Binder residue changes at a mixed aromatic and charged helical site on a DUF309 domain-containing protein

The site considered here poses a chemical problem with two halves. Part of it is a set of aromatic and nonpolar side chains, led by two tryptophans, which favor broad, greasy contact. Around and between them lie charged groups: several glutamates on one side, and arginines, lysines and histidines on the other. A binder therefore has to bury flat surface while placing each charge opposite its counterpart, because a buried charge without a partner is costly and a like charge nearby is worse.

The target is a DUF309 domain-containing protein from Planctomycetota, and the binder is a minibinder of 63 residues. Every structure and every ranking described below is computed; no experiment stands behind any of them, and whether any of these designs binds is unknown.

Target sequence: MAENTRWRHALDLFNSGYAWEAHEAWESFWNALGRTTPEAQFVQGLIHLAAAGVKIREGKPQGVSRHTKRARELLGDLTAANPGGALGLAPESVSAVLAELEKSTPECWHTSRTPVVRVLDAPLRLAE
Starting design: MDEADAREFIRRLSPRKLAYYLREPEAFRDSYKNYFEVDLRDVSDEEIRRVLRRFGAEAARLQ

Predicted complex (target, then binder):
């Protein structure tokens, strides 16, 4: 993915706790991509990370579990097998977000819709 | 298509995204399937637009 303002903005939204807004931004990238490309698969994984964040804010454990599993399937394979599939993100940052999400439990969740609250501590980072 | 699920999803859409799905119902099918794991292949473009307009209008009124 070429670096641009819209791509960086989507990352900033996710990292700041704006999970739904990040979800919409990544869907817009995803809708423009061919569905069968490695790039589309990676963006789809990010969409599921954001969706899991939305479900945490809603307090819906089954939704969190489902989106987290899909994110692992889509992102874990790409990170391990294809560095180009990381679209300029540091692979270790993707792994850290996935790991934090996988260990998250409902007792740790902040379900308030306002103000915006970060649901994950680990940020997604651009690679150097 | 489950009306409660559709209402939930559509009422959260930004105005720009709502306008996009009205133009591109196939993109709505893809996003909906991704979010809910429900395939809307048997739902017509006309019905998708009707639901988008209905629940989009509800969201605008609620502010």
């Amino acid at each position: 993915m070429a670096e641009n303002t819209r791509w960086r903005h989507a990352l900033d939204l996710f990292n700041s706790g704006y999970a739904w807004e990040a979800h919409e931004a990544w869907e817009s990238f995803w809708n423009a991509l061919g569905r069968t490309t490695p790039e589309a698969q990676f963006v789809q994984g990010l969409i599921h990370l954001a969706a899991a964040g939305v479900k945490i804010r809603e307090g819906k454990p089954q939704g969190v579990s489902r989106h987290t599993k899909r994110a692992r399937e889509l992102l874990g394979d790409l990170t391990a097998a294809n560095p180009g599939g990381a679209l300029g993100l540091a692979p270790e940052s993707v792994s850290a977000v996935l790991a934090e999400l996988e260990k998250s439990t409902p007792e740790c969740w902040h379900t308030s819709r306002t103000p915006v609250v970060r649901v994950l501590d680990a940020p997604l980072r651009l690679a150097e | 298509m489950d009306e409660a699920d559709a209402r939930e999803f559509i009422r959260r859409l930004s105005p720009r995204k709502l306008a996009y799905y009205l133009r591109e119902p196939e993109a709505f099918r893809d996003s909906y399937k991704n979010y809910f794991e429900v395939d809307l292949r048997d739902v017509s473009d006309e019905e998708i637009r009707r639901v988008l307009r209905r629940f989009g209008a509800e969201a605008a009124r609620l502010q």

In the starting design, three binder helices and the loops beside them face the target. On helix 1, Glu8 forms a salt bridge with target Lys55 but has the like charge of target Glu58 close by, Phe9 packs on target Trp20, and Arg12 reaches both Trp20 and Glu58. Ser14 sits in the loop before helix 2, against target Glu24. Helix 2 brings Lys17, Tyr20 and Tyr21 to target Glu24, Glu27 and Asn31. Helix 3 carries Asp30, Ser31, Asn34 and Tyr35, and Glu37 follows it in a loop. This design is the first running best.

The first mutant is R12Y/K17Y/N34L. Arg12 packs on target Trp20, hydrogen-bonds to it through its backbone, and forms a salt bridge with Glu58. Lys17 packs on Glu24, hydrogen-bonds to its backbone, and pairs with Glu27. Asn34 packs on Trp30 and His48 and hydrogen-bonds to Gln44 and His48. The mutant comes out far behind in the prediction, and the running best stays. No trustworthy placement emerges, so new contacts cannot be read. A likely factor is the loss of two positive charges that face target glutamates, though the three changes are not separated.

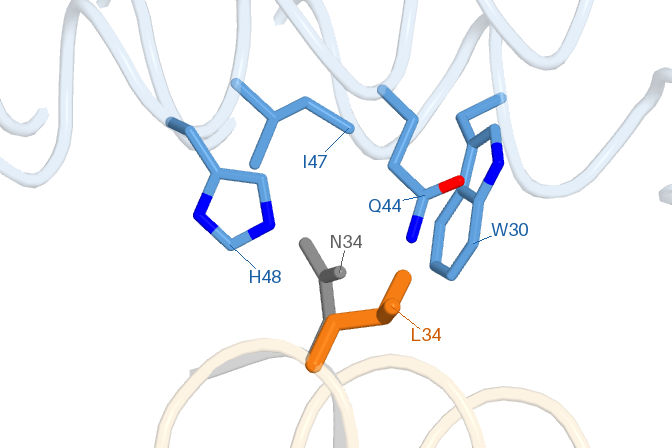
Close-up of N34L laid onto the earlier design's pose, with the old side chain gray, the new one orange, and target residues Trp30, Gln44, Ile47 and His48 blue. Throughout, dashed lines are the polar contacts of just the one model drawn; the description keeps to bonds found in a majority of the models.

The next mutant carries one change, S14M. Ser14 makes two hydrogen bonds to target Glu24, one through its backbone and one through its side chain. The mutant falls far behind in the prediction and is not carried forward. Met14 keeps the backbone bond and packs on Glu24, but the side-chain bond is gone, and Lys17 loses its salt bridge with Glu27. Probably a nonpolar side chain is a poor exchange for a small polar one beside a carboxylate.

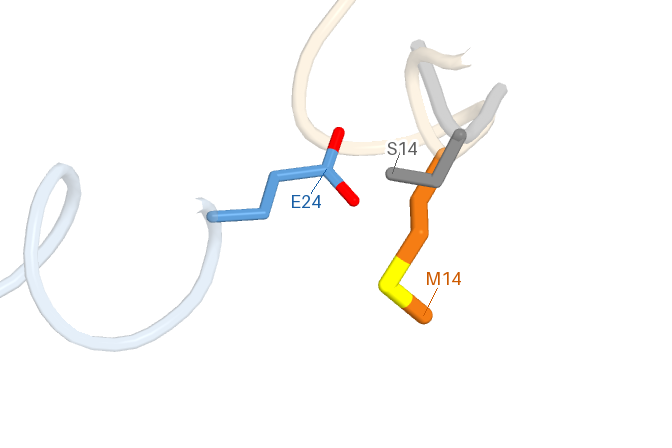
Close-up of S14M with target residue Glu24.

S31L/F36G/E37D changes the end of helix 3 and the loop after it. Ser31 hydrogen-bonds to target Glu27, Phe36 makes only slight contact with Arg66, and Glu37 packs on Arg66. In the prediction this mutant comes out far behind, leaving the running best in place. The model gives no dependable arrangement of the new side chains. Leucine cannot replace the hydrogen bond of Ser31, and glycine removes a whole aromatic side chain; either may contribute, and the test does not say which.

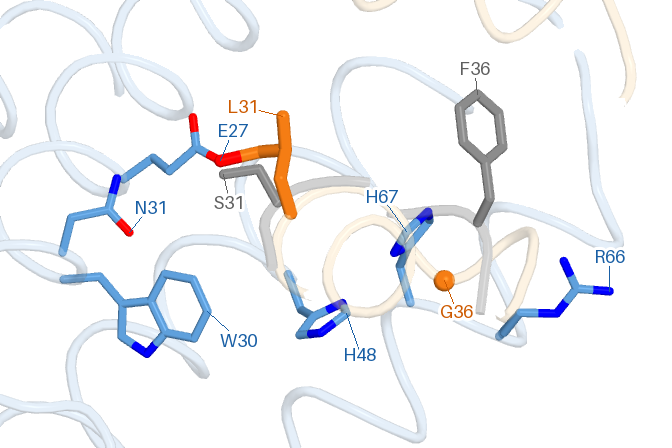
Close-up of S31L and F36G with target residues Glu27, Trp30, Asn31, His48, Arg66 and His67.

L13V/K17R/N34Y alters three positions on three different segments. Leu13, in the loop after helix 1, only grazes target Trp20 and Glu24. Lys17 makes the contacts with Glu24 and Glu27 already described, and Asn34 those with Trp30, Gln44 and His48. The mutant ranks far behind in the prediction, so the running best is unchanged. Its pose is too uncertain to interpret. Since K17R keeps the positive charge and L13V is a modest trim, the much larger side chain of N34Y is a plausible source of trouble, but that remains a guess.

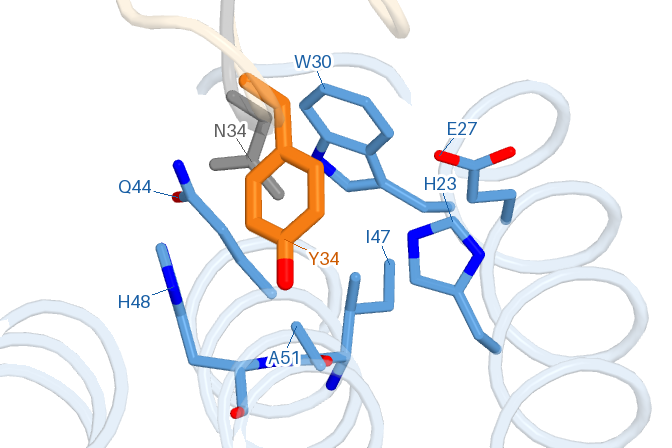
Close-up of N34Y with target residues His23, Glu27, Trp30, Gln44, Ile47, His48 and Ala51.

With R12E/L13G/N34K, the charge at position 12 is reversed, the light contact of Leu13 is removed, and the amide of Asn34, bonded to target Gln44 and His48, gives way to a charged chain. The prediction puts this mutant far behind, and the running best holds. No reliable interface is available for comparison. The plainest suspect is R12E, which would set a negative charge where Arg12 had paired with target Glu58, although the other two changes may matter as well.

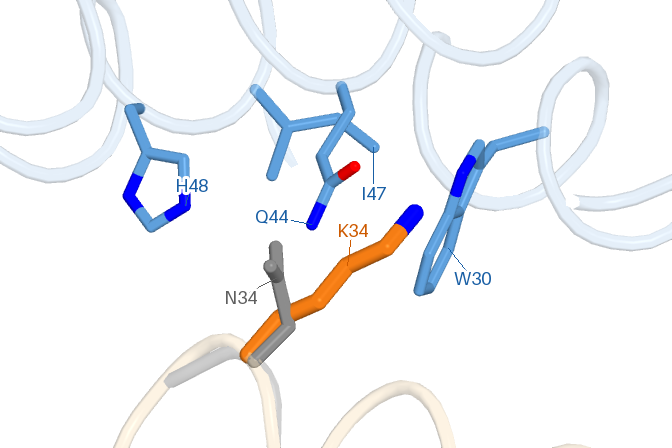
Close-up of N34K laid onto the earlier design's pose, with target residues Trp30, Gln44, Ile47 and His48.

Y21R is a single change on helix 2, where Tyr21 hydrogen-bonds to target Glu27. It comes out far behind in the prediction and is set aside. Yet Arg21 does form a salt bridge with Glu27, the kind of contact that ought to suit an acidic residue. The contacts therefore do not explain the result; they show only that a new charge pair does not guarantee a better ranking.

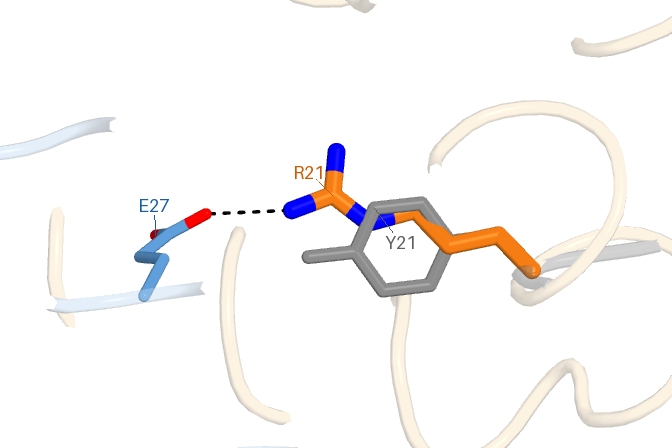
Close-up of Y21R, the old binder laid onto the new pose, with target residue Glu27.

L13A shortens the loop residue that grazes target Trp20 and Glu24. This mutant comes out level with the running best in the prediction, and the running best is kept. Ala13 makes the same slight contacts, while Ser31 loses its hydrogen bond to Glu27. The likely reading is that the extra bulk of leucine adds little here, since so little of it meets the target.

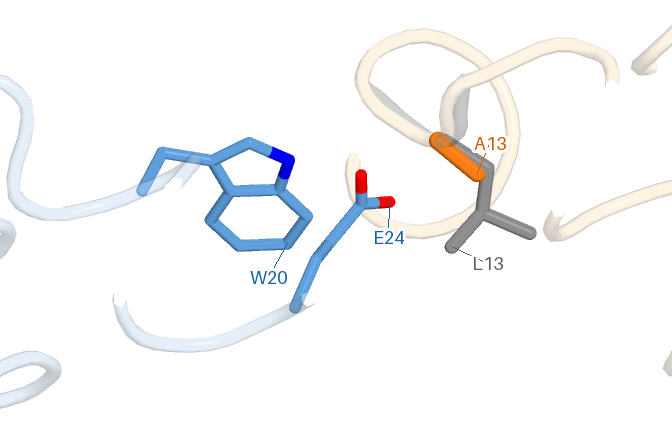
Close-up of L13A with target residues Trp20 and Glu24.

R12A/L13E/Y35A includes a central residue of helix 3: Tyr35 packs on target Trp20, His23, Ala51 and Lys55, and its backbone hydrogen-bonds to Arg66. Arg12 supplies the contacts with Trp20 and Glu58, and Leu13 its light touch. The mutant lands far behind in the prediction, so nothing is carried forward. The modelled complex is not settled enough to show replacements. Losing both a large aromatic side chain and a paired charge plausibly hurts, while L13E adds a negative charge near target Glu24; their shares are unknown.

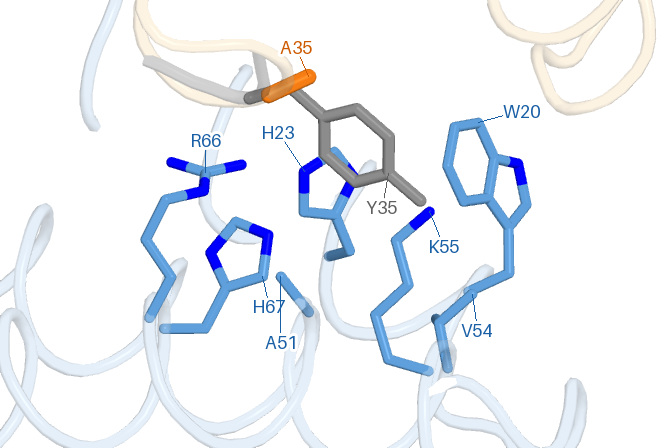
Close-up of Y35A laid onto the earlier design's pose, with target residues Trp20, His23, Ala51, Val54, Lys55, Arg66 and His67.

R12K/S14P/E37G keeps a positive charge at position 12, replaces the serine that bonds twice to target Glu24, and removes the side chain that packs on Arg66. Again compared with the starting design, it comes out far behind in the prediction. How the altered residues would sit is left unclear. Proline has no polar side chain to replace that of Ser14, which may be part of the cause, but the combination hides the effect of each change.

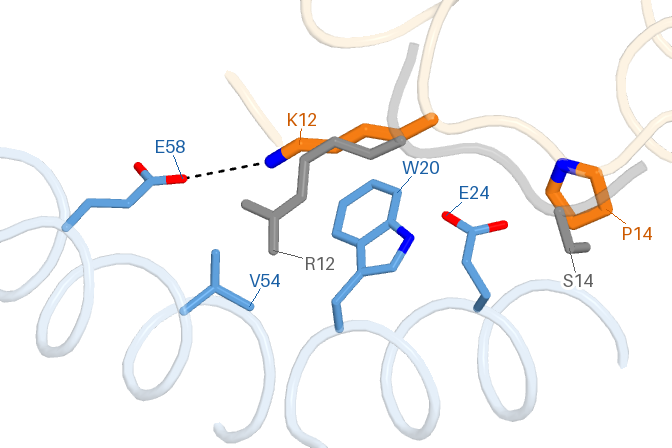
Close-up of R12K and S14P with target residues Trp20, Glu24, Val54 and Glu58.

Y35T tests position 35 alone, exchanging the tyrosine that packs on target Trp20, His23, Ala51 and Lys55. The prediction places the mutant far behind, and the running best remains. No firm position for Thr35 can be described. Here the change stands by itself, and the probable reason is size: threonine is much smaller and has no aromatic ring to cover this patch.

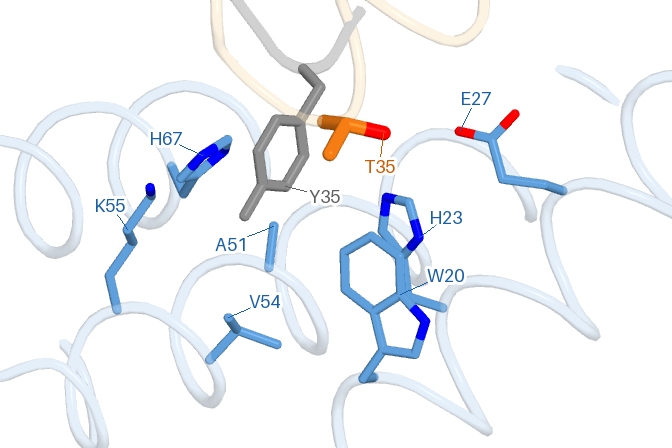
Close-up of Y35T with target residues Trp20, His23, Glu27, Ala51, Val54, Lys55 and His67.

E37F also stands alone, in the loop after helix 3, where Glu37 packs on target Arg66. This mutant comes out ahead in the prediction and becomes the running best. Phe37 packs on His48, Arg66, His67 and Arg70, and Phe9 now also packs on His23. In exchange, Lys17 loses its salt bridge with Glu27, and Asn34 its hydrogen bond to His48. A broad aromatic side chain probably suits this cluster of histidines and arginines by covering more of it.

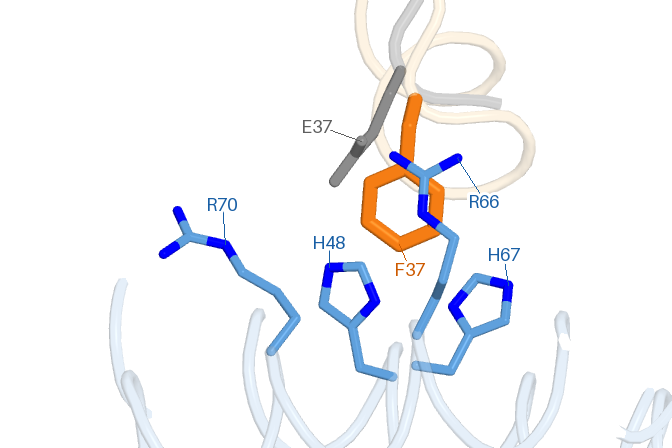
Close-up of E37F with target residues His48, Arg66, His67 and Arg70.

S14P is now tried alone on the design with Phe37, where Ser14 still makes both of its hydrogen bonds to target Glu24. It comes out behind in the prediction, by a plain margin, and the running best stays. Pro14 packs on Glu24 but makes neither bond. Elsewhere, Lys17 trades packing on Glu24 for a salt bridge with it, and Asn34 packs on Gln44 and regains a bond to His48, while Phe9 loses His23 and Tyr21 its bond to Glu27. The missing polar contacts at position 14 are the likeliest cost.

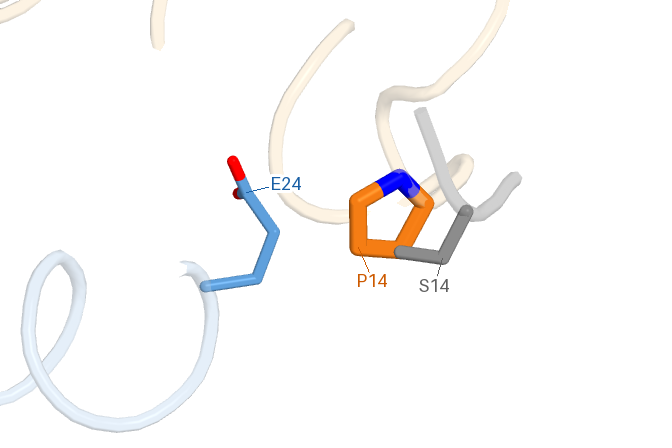
Close-up of S14P with target residue Glu24.

E8Q/S14N/S31K touches three polar positions: Glu8, which has the like charge of target Glu58 nearby; Ser14, bonded to Glu24; and Ser31, bonded to Glu27. The mutant comes out far behind in the prediction and is not kept. Several new contacts look attractive. Gln8 hydrogen-bonds to Glu58 and Lys60, and Lys31 hydrogen-bonds to His23 and pairs with Glu27, as Lys17 does too. But Asn14 only skims Glu24, Phe9 loses His23, Lys17 no longer packs on Glu24, and Asp30 no longer packs on Trp30. Perhaps the added polar contacts do not repay the lost packing.

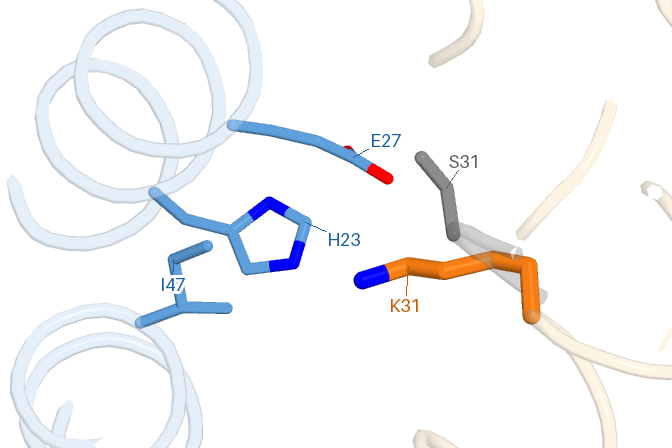
Close-up of S31K with target residues His23, Glu27 and Ile47.

K17R/E24R/A27D changes helix 2, the loop after it, and helix 3. In the running best, Lys17 packs on target Glu24 and hydrogen-bonds to Ser28; the binder's own Glu24 has no steady contact with the target; and Ala27 lightly touches target Asn31. The mutant comes out ahead in the prediction, and all three changes are carried forward. Arg17 packs on target Glu24 and Glu27 and hydrogen-bonds to Ser28 and Asn31. Asp27 packs on Asn31 and forms a salt bridge with Arg35, whereas Arg24 still touches nothing steadily. Tyr21 loses its bond to Glu27, and Tyr35 its packing on His23. Better-matched charges at positions 17 and 27 may explain the gain, which cannot be divided among the changes.

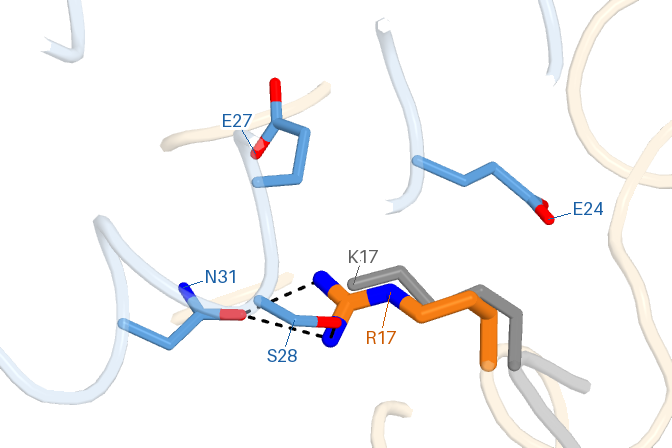
Close-up of K17R with target residues Glu24, Glu27, Ser28 and Asn31.

R12I/D27A/D30K removes or reverses three charges. Arg12 pairs with target Glu58, while Asp27 and Asp30 both pair with Arg35, Asp30 also packing on Trp30. The mutant drops far behind in the prediction, and the running best stands. Its interface cannot be modelled with assurance. Loss of these pairings is the natural suspicion, with D30K also bringing a positive charge toward Arg35, but no single change can be blamed.

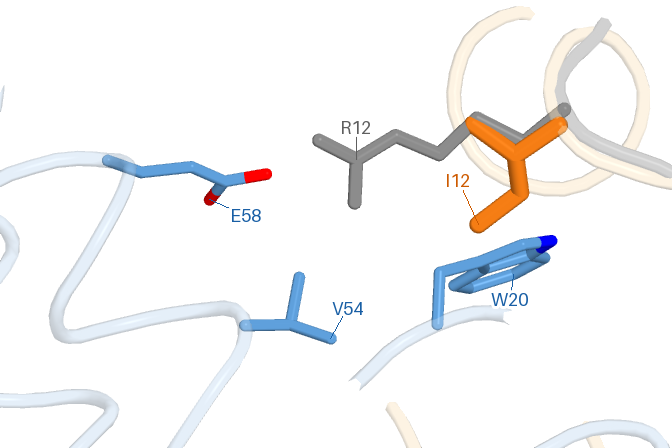
Close-up of R12I laid onto the earlier design's pose, with target residues Trp20, Val54 and Glu58.

R17K/S31K/Y35Q replaces Arg17, with its contacts to target Glu24, Glu27, Ser28 and Asn31; Ser31, bonded to Glu27; and Tyr35, which now packs on Trp20, Ala51 and Lys55 while its backbone bonds to His67. In the prediction it comes out far behind and is dropped. The new side chains have no clear seat. Glutamine lacks the aromatic surface of Tyr35, a reasonable partial explanation that the other two changes leave unproven.

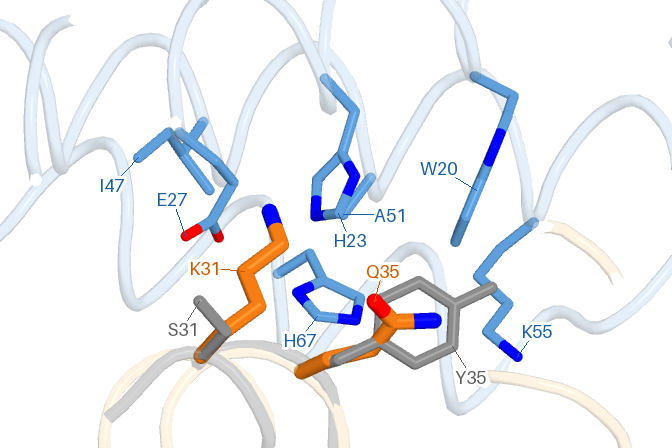
Close-up of Y35Q and S31K laid onto the earlier design's pose, with target residues Trp20, His23, Glu27, Ile47, Ala51, Lys55 and His67.

S14H is a single change at the loop serine that bonds to target Glu24 through both backbone and side chain. It comes out far behind in the prediction, and the running best is retained. Where His14 would settle is not resolved. Histidine is polar but much larger than serine, so a lack of room is a possible reason.

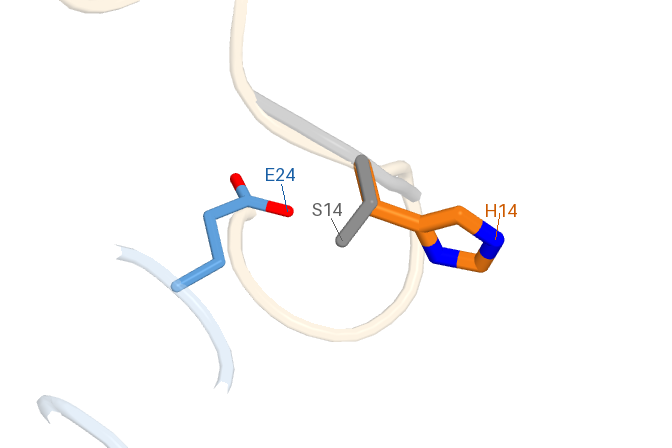
Close-up of S14H laid onto the earlier design's pose, with target residue Glu24.

S31G/N34H/F37G works along helix 3 and into the next loop. Ser31 bonds to target Glu27, Asn34 packs on Trp30 and bonds to Gln44, and Phe37 covers His48, Arg66, His67 and Arg70. The mutant comes out far behind in the prediction, and the running best is kept. The computed pose is too doubtful to yield contacts. F37G discards a large aromatic surface, which probably counts, though the other changes cloud the picture.

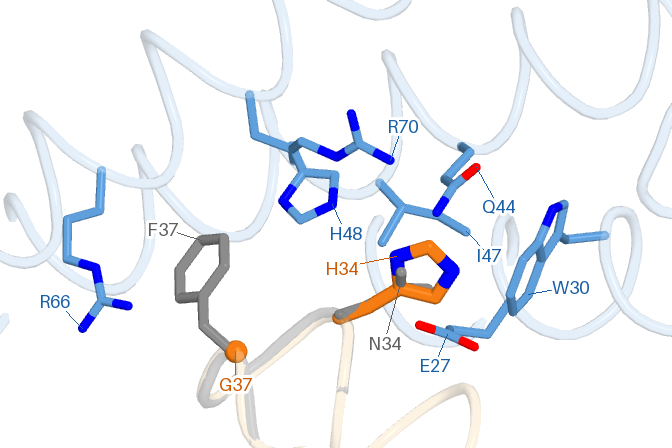
Close-up of N34H and F37G laid onto the earlier design's pose, with target residues Glu27, Trp30, Gln44, Ile47, His48, Arg66 and Arg70.

R12Q/Y35F/A59V neutralizes the arginine that pairs with target Glu58, removes the hydroxyl of the tyrosine packed on Trp20, Ala51 and Lys55, and enlarges Ala59 on helix 4, which has no steady target contact. It comes out far behind in the prediction and is not carried forward. No credible interface can be drawn from it. Loss of the charge at position 12 is one plausible cause, but the effect of Y35F cannot be isolated.

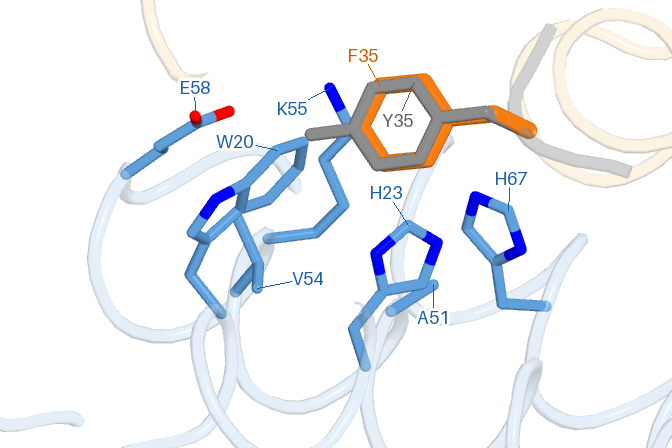
Close-up of Y35F laid onto the earlier design's pose, with target residues Trp20, His23, Ala51, Val54, Lys55, Glu58 and His67.

The overall best is therefore the starting design with K17R, E24R, A27D and E37F. It comes out far ahead of the start in the prediction, and its modelled interface is a confident one.

Final design: MDEADAREFIRRLSPRRLAYYLRRPEDFRDSYKNYFFVDLRDVSDEEIRRVLRRFGAEAARLQ

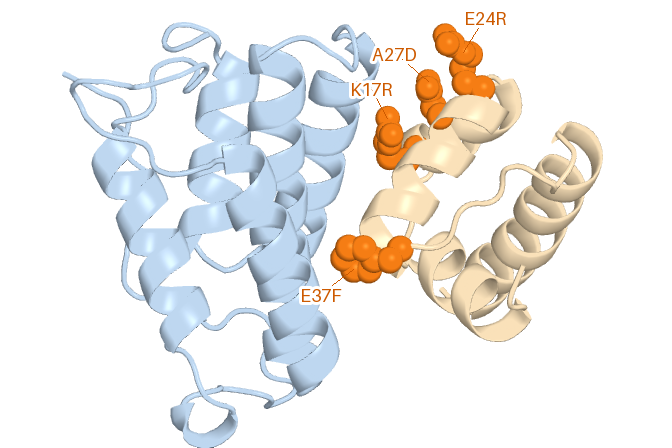
The whole final complex, with the target pale blue, the binder pale orange, and the side chains that differ from the start shown as orange spheres.

Taken together, the predictions favor a binder that joins aromatic packing to matched charges. Position 35 wants a large aromatic side chain over target Trp20, Ala51 and Lys55: threonine alone falls far behind, and alanine, glutamine and phenylalanine do so in company with other changes, so the need for the tyrosine hydroxyl is unsettled. Position 37 favors phenylalanine over glutamate against His48, Arg66, His67 and Arg70, the clearest single gain. Position 14 favors a small polar serine beside target Glu24; methionine, proline and histidine each fall behind alone. Phe9, never varied, packs on Trp20 throughout.

The charged positions carry more doubt. Arginine at 12, facing Glu58, is present in every leading design, but its replacements were never tested alone. A positive residue at 17 suits target Glu24 and Glu27, and aspartates at 27 and 30 suit Arg35, although the gain with Arg17 and Asp27 came as a group that included Arg24. Asparagine at 34 and serine at 31 are best left in place for now, since their replacements appear only in combinations that fall behind. Position 13 tolerates alanine. What the predictions advise against is shrinking Tyr35, putting greasy or bulky side chains at position 14, and trusting a new salt bridge by itself, as Y21R shows.